Shaping a helical minibinder against a DUF3757 protein

The target is a DUF3757 domain-containing protein from Ectothiorhodospiraceae, and the sequence used here may be just one domain of it. Its binding site combines a helix near the C-terminus, the strand before it and two proline-containing loops.

Target sequence: MNAKKCLIALALLPALLGNAHAQLSPSKHWEDAEATCKKSIEEFAPFEFIWEPGTRIFTSASIDESDSIRYSGAGIQFKTPKGDWLRIKYNCHYYPGRQIWRAEIHEYSKNLIDNLMSCQ

The starting binder has 67 residues in three helices: MSEVEQIKKELNEYVEIIEKYPKEEVQKYFNKFAKIIEKIMNADMTQEEKEEIKEILSKIKELLDQQ

In silico complex, binder last:
Amino acid sequence: MNAKKCLIALALLPALLGNAHAQLSPSKHWEDAEATCKKSIEEFAPFEFIWEPGTRIFTSASIDESDSIRYSGAGIQFKTPKGDWLRIKYNCHYYPGRQIWRAEIHEYSKNLIDNLMSCQ
Amino acid sequence: MSEVEQIKKELNEYVEIIEKYPKEEVQKYFNKFAKIIEKIMNADMTQEEKEEIKEILSKIKELLDQQ
Repeated sequence: MNAKKCLIALALLPALLGNAHAQLSPSKHWEDAEATCKKSIEEFAPFEFIWEPGTRIFTSASIDESDSIRYSGAGIQFKTPKGDWLRIKYNCHYYPGRQIWRAEIHEYSKNLIDNLMSCQ
Repeated sequence: MSEVEQIKKELNEYVEIIEKYPKEEVQKYFNKFAKIIEKIMNADMTQEEKEEIKEILSKIKELLDQQ
């Protein structure tokens, strides 16, 4: 007589409910974010760029409302038309449902305008 | 067309890009915008022409703040 079938089913139901739907983890994809988005971030630079020595590409990550992971950093500088350097904030987004990566940078055009308008 | 008129045309084209496209499409035009800034730096302009360019640049900043 197999009286343990009910016990096994009861033990599996809580585990299935607790584990089946919670899979998004920023730490699991960190190296992929760096490998995938580094070049995309560099390609935004109209001139030279420099990655800051000893600085990680991404320093934080969060889960967005749309079930995506956002990796954030500010470890790059872009050269301006004046020949000075601007630190650039950037994101790398991972959409696991589509397995798509998307890089973006922030405020570069605003910073160029401010740089141009500043007195020497 | 003069160099300053060409610069103003290119700046207004960038305004239209910001107004028309989402943020991720606008970022594809950062190289174009940096080249316009380089032209502004190198152009001989009257004070009046500089003020006209400054007005367009201020509009661009305002639009980017709204994204």

All structures here are models, and every outcome is a prediction drawn from them, not a measurement.

Binder helix 2 runs past the target's strand (R102 to I105), its loops (around P46 and P81) and its helix (Y108 to M117). Binder helix 3 lies along that same target helix. Each step changes binder residues in the current lead, which at first is the starting design.

What does F33N/A34E do in helix 2? Predicted binding is much weaker. F33 lies against the target's S109, L112 and I113, and A34 against its P46 and F47. The variant cannot be placed reliably, so its contacts are unknown. Putting an amide and a charge against this largely nonpolar surface is probably costly, though the two effects cannot be separated.

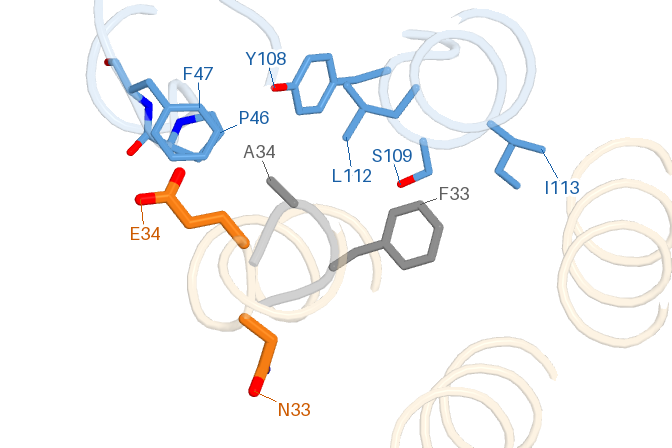
F33N/A34E, overlaid on the earlier pose near target P46, F47, L112 and I113, with old side chains in gray, new ones in orange and target residues in blue. Here and below, any dashes link polar atoms that lie close in one sampled model; the text counts only contacts that most of the models share.

How does Q27S fare, earlier in the same helix? It is computed to be unfavorable. Q27 rests against target F44 and E104 and hydrogen-bonds to the backbone of A103 and I105. Serine only grazes F44 and I105. It is polar too, but apparently too short to reach the strand's backbone.

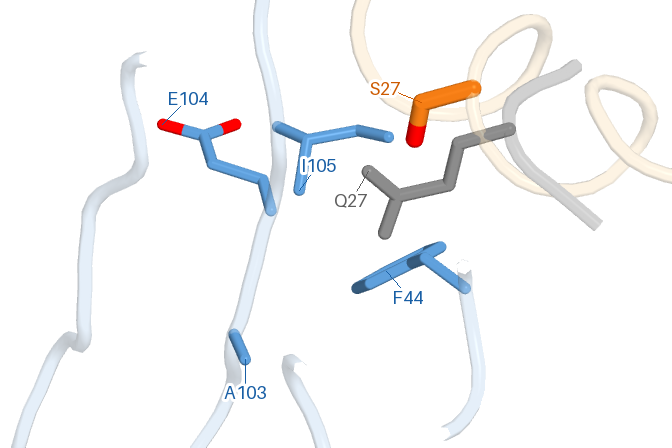
Q27S with target F44, A103, E104 and I105.

What follows from F30G/N31K/L57N, spread over helices 2 and 3? The set is predicted to destabilize the complex severely. In the lead, F30 meets target I105 and Y108, N31 meets P46, and L57 meets I113 and M117. No dependable model of the variant emerges. Two hydrophobic side chains are lost and glycine tends to loosen a helix, so several causes are plausible.

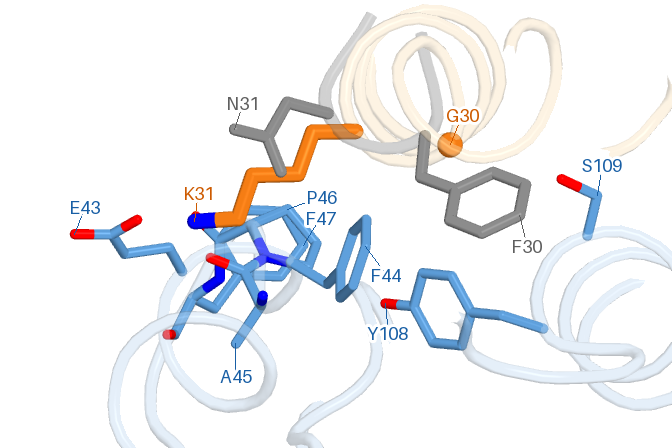
F30G and N31K, overlaid on the earlier pose near target F44, P46 and Y108.

What about F30V alone? It is predicted to boost binding, and it becomes the current lead. Valine keeps the contact with target Y108 and gives up I105. Elsewhere, binder E38 gains target P81, while binder K61 loses I113. The contacts do not clearly explain the gain, but a compact hydrophobic residue may let helix 2 settle more comfortably.

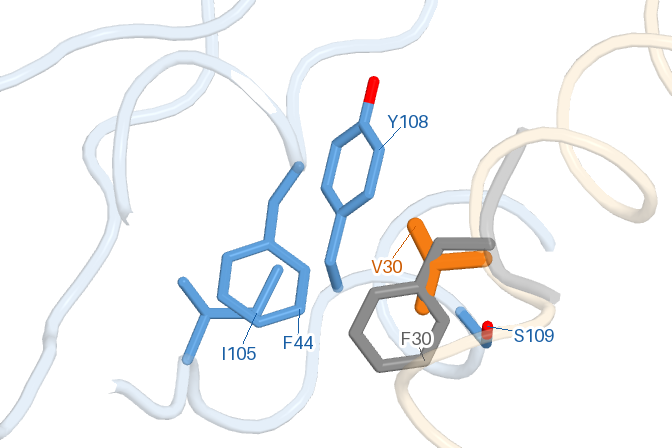
F30V with target F44, I105, Y108 and S109.

How does the complex respond to Q27E/A34E/K54F? Predicted binding is far weaker. E27 loses glutamine's backbone hydrogen bonds and brings a negative charge close to target E104. E34 sits among the target's nonpolar P46, F47 and P81. In helix 3, F54 extends lysine's contact with M117 to L116 and Q120, while binder K35 and E38 lose F47 and L64 loses S109. The two glutamates are the likeliest liabilities.

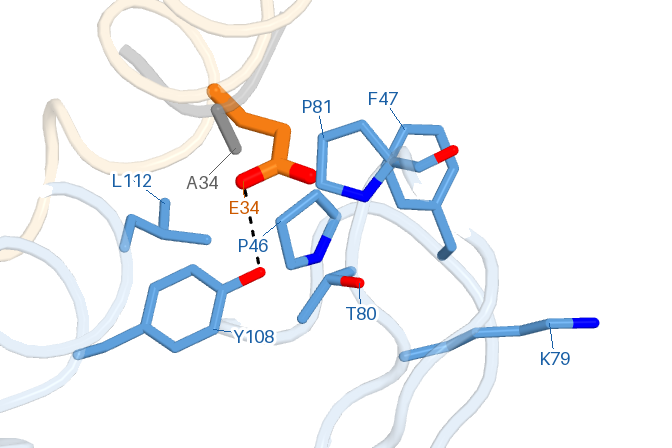
A34E with target P46, F47, P81 and Y108.

What does K54M do by itself? Predicted binding is essentially unchanged, and the lead stays. Methionine leans on target M117 just as lysine does, suggesting that either long, flexible chain serves. Binder K61 regains target I113, while A34 and K35 lose F47.

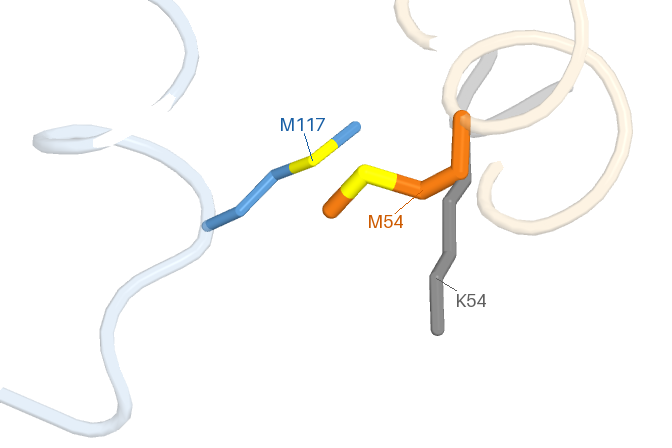
K54M beside target M117.

How does L57M/L64I fare in helix 3? It is computed to be strongly unfavorable. L57 sits against target I113, and L64 against S109 and K110. The variant's placement is uncertain, so contacts cannot explain the result. Both replacements are hydrophobic, which hints that shape matters at one or both positions.

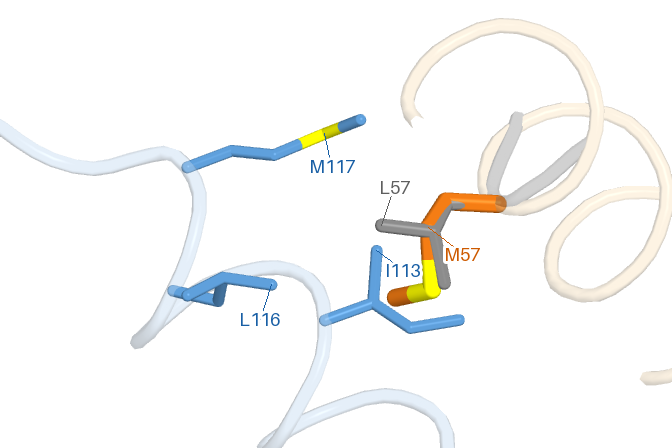
L57M, overlaid on the earlier pose near target I113, L116 and M117.

What comes of E38L/L57K/K61R? Together they are predicted to diminish binding sharply. In the lead, E38 touches target F47 and P81, L57 touches I113, and K61 lies against K110 and forms a salt bridge with D114. The variant has no trustworthy bound model. Arginine could in principle keep the salt bridge, so the new charge facing I113 is a more obvious suspect, though it is not tested alone.

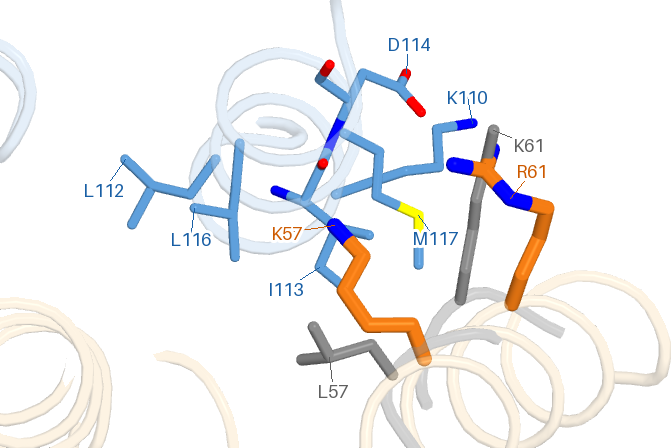
K61R and L57K, overlaid on the earlier pose near target K110, I113 and D114.

What happens with E24W/Q27F, near the start of helix 2? The pair is predicted to destabilize the complex greatly. W24 only brushes target R102, as the glutamate does. F27 touches F44, E104 and I105, but its ring cannot make glutamine's hydrogen bonds. Serine and glutamate also lose those bonds, so they probably matter more than nonpolar contact here.

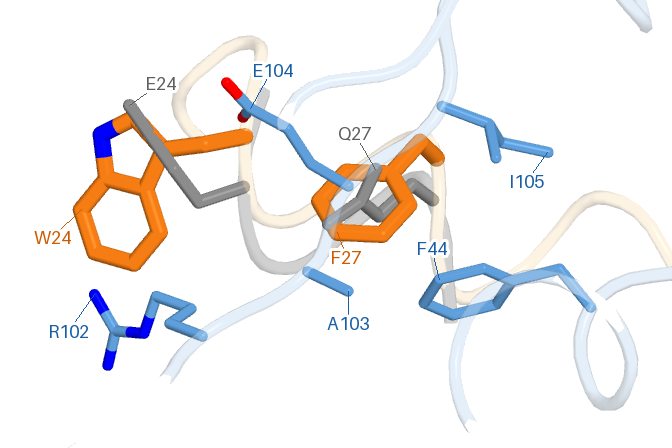
Q27F and E24W with target F44, R102, E104 and I105.

Where does F33Y/I37Q/L64G take the design? Predicted binding is much weaker. The lead sets F33 against target S109, L112 and I113, I37 against P81 and L116, and L64 against S109 and K110. How the variant would sit is unresolved. It adds polar groups to the hydrophobic face of helix 2 and strips a side chain from helix 3, any of which could contribute.

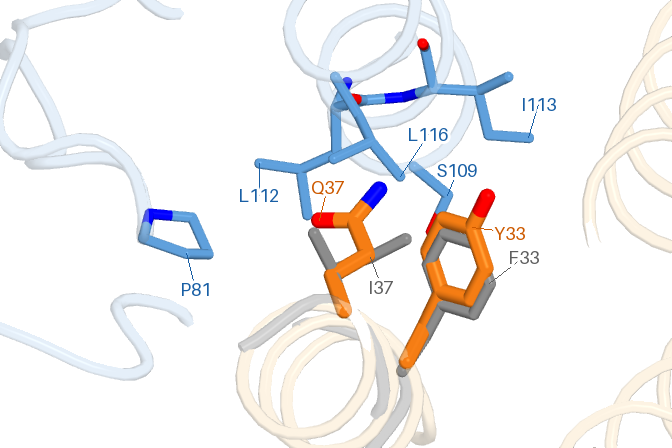
I37Q and F33Y, overlaid on the earlier pose near target P81, L112, I113 and L116.

What is the effect of V15I/N31I? The pair is computed to be favorable, and it becomes the current lead. Position 15, in helix 1, has no consistent target contact before or after. I31 keeps asparagine's contact with target P46 and adds F44, while binder F33 loses L112. A hydrophobic side chain plausibly suits that ring-lined patch better than an amide, although I15 could help within the binder.

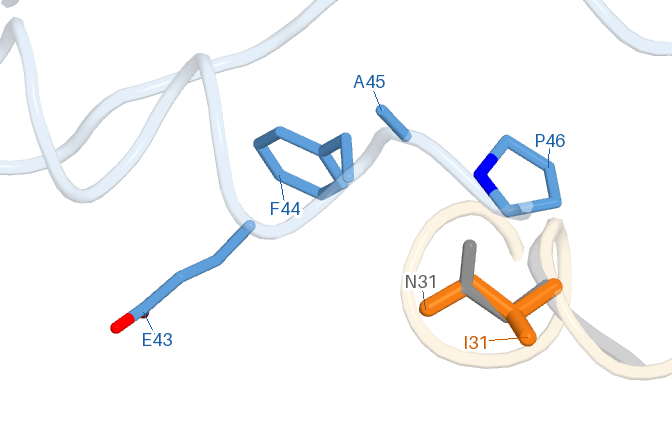
N31I with target E43, F44, A45 and P46.

How about I31T/D65N? These changes are predicted to diminish binding greatly. I31 covers target F44 and P46, and D65, at the end of helix 3, forms a salt bridge with K110. The variant finds no convincing position on the target. Threonine offers less nonpolar surface and asparagine has no charge, so either end of the interface could suffer.

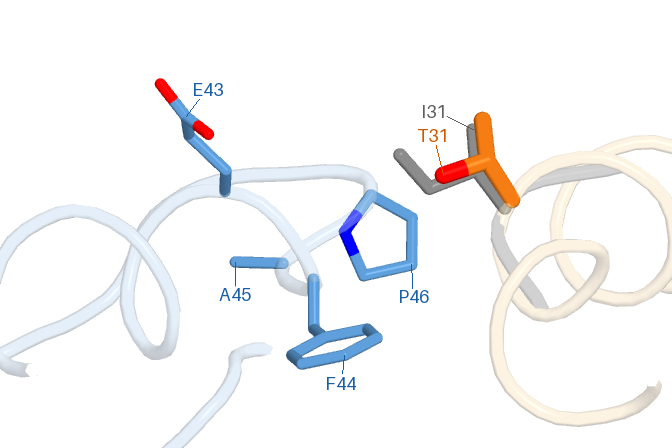
I31T, overlaid on the earlier pose near target F44 and P46.

What does N12K/M41Y/K54M bring, with a change in each helix? Predicted binding is stronger, and all three changes join the current lead. Neither residue at position 12 keeps a hold on the target. Y41 meets the same target residues as methionine, namely P81, K82 and L116. M54 now touches L116 as well as M117, while binder L57 gains L116 and K61 gains I113. A tyrosine ring may fit well against the proline, and K54M alone was neutral in an earlier lead, but no single change can be credited.

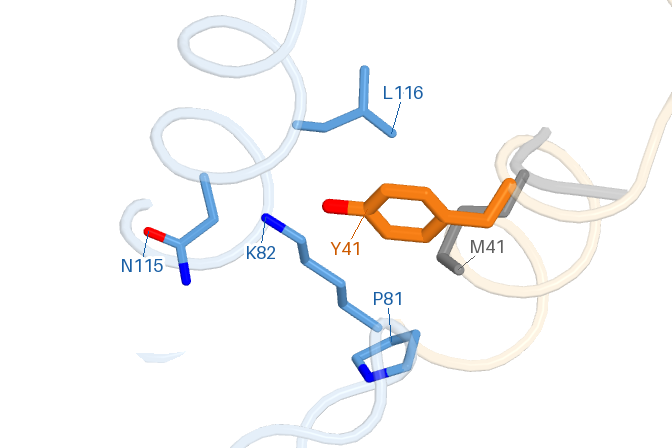
M41Y with target P81, K82, N115 and L116.

What does A34R do in the middle of helix 2? It is computed to be highly unfavorable. Alanine sits against target P46, whereas arginine leaves P46 and reaches toward P81 and L112. Binder I31 loses F44 and A45, and L57 loses L116. The long, charged side chain seems to displace the binder from a spot that alanine fits closely.

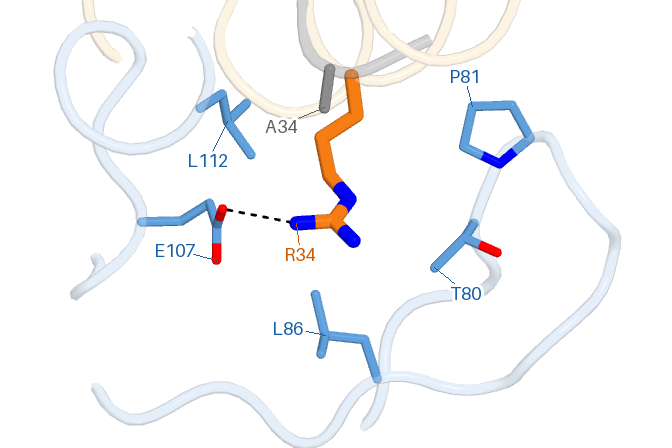
A34R with target T80, P81, L86 and L112, the old binder overlaid on the new pose.

How does Y41I/L64F perform? It is predicted to destabilize the complex substantially. In the lead, Y41 spans target P81, K82 and L116, and L64 rests against K110. The variant's bound arrangement is too uncertain to read. Isoleucine may lack the reach of tyrosine or methionine, or phenylalanine may fit poorly at 64.

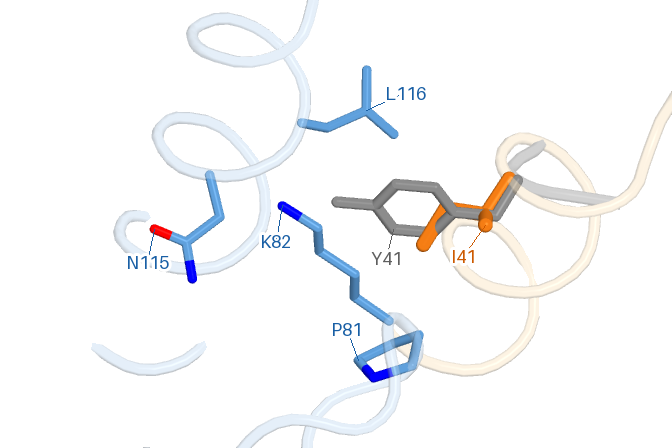
Y41I, overlaid on the earlier pose near target P81, K82 and L116.

What difference does D65E make? Predicted binding is about the same, so the lead keeps aspartate. The salt bridge with target K110 gives way to a glancing contact. That exact pairing therefore seems dispensable, at least while the negative charge remains nearby.

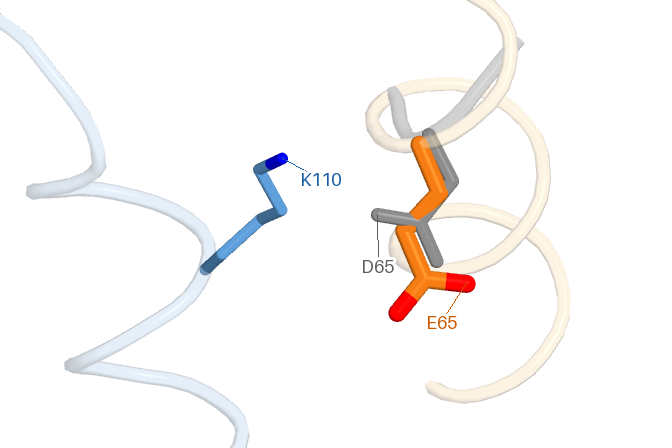
D65E beside target K110.

What results from I31Y/A34W/E38L along helix 2? Predicted binding is far weaker. Y31 keeps target F44 and P46 but loses A45, and L38 touches F47 and P81 as glutamate does. W34 spreads from P46 to F47, F78, T80, P81, L86, Y108 and L112, while binder L57 loses L116. More contact need not mean a better fit. As with arginine, bulk at 34 may disturb the binder's seating, though the other changes could share the blame.

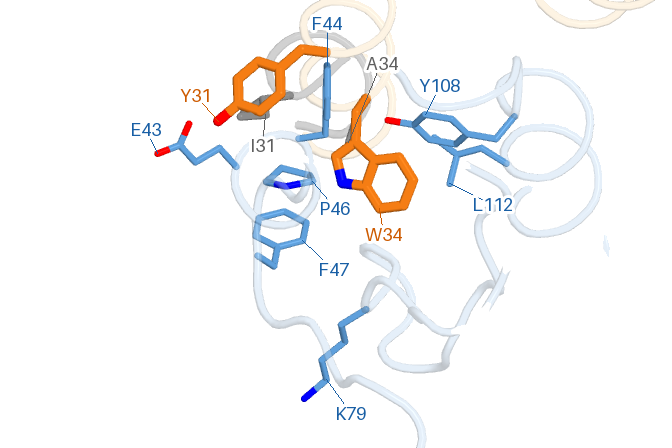
A34W and I31Y with target F44, P46, F47, Y108 and L112.

And what of A34E/I37F/Y41F? The combination is predicted to diminish binding steeply. The lead has A34 against target P46, I37 against P81 and L116, and Y41 against P81, K82 and L116. Modeling yields no reliable placement for the variant. Glutamate at 34 again accompanies a large loss, but a bulkier residue at 37 or the missing hydroxyl at 41 may also count.

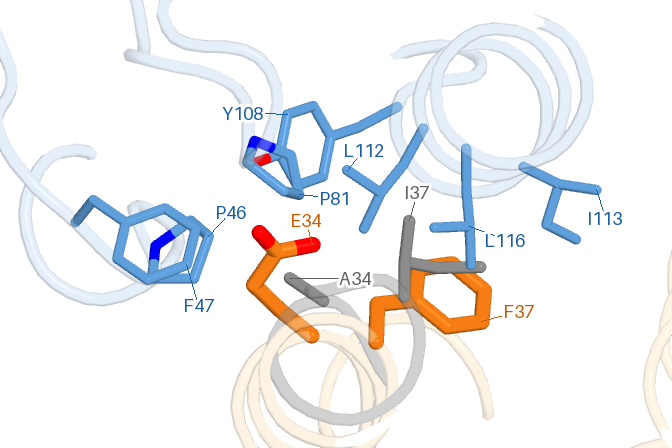
A34E and I37F, overlaid on the earlier pose near target P46, F47, P81 and L116.

The best design overall carries N12K/V15I/F30V/N31I/M41Y/K54M. Its predicted binding is much stronger than that of the starting design, and its interface is modeled with confidence.

Final sequence: MSEVEQIKKELKEYIEIIEKYPKEEVQKYVIKFAKIIEKIYNADMTQEEKEEIMEILSKIKELLDQQ

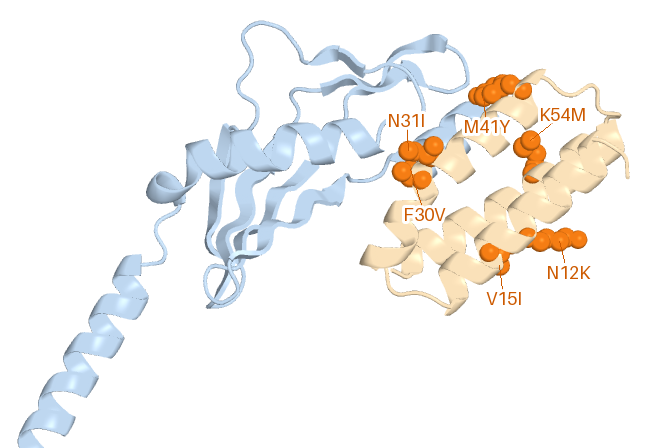
The final complex, with the target in pale blue, the binder in pale orange and the side chains that differ from the start as orange spheres.

Against this target, the predictions favor a closely fitted hydrophobic face with polar contacts at its ends. On binder helix 2, the single changes give the clearest guidance: glutamine at 27 to hydrogen-bond with the target strand, valine over phenylalanine at 30 beside target F44 and Y108, and a small alanine at 34 against P46. Combined changes also support isoleucine at 31 against F44 and P46, tyrosine at 41 against P81 and K82, and keeping F33 and I37 facing the target helix.

On helix 3, the predictions favor keeping leucine at 57, against target I113 and L116, and at 64, against K110, although neither is changed alone. Binder I60 adds to the contact with I113, and K61 pairs with target D114. Position 54 accepts lysine or methionine, and 65 accepts either acidic residue. The things to avoid are bulk or charge at 34, loss of the hydrogen bonds at 27 and, less certainly, polar residues or glycine in the hydrophobic face.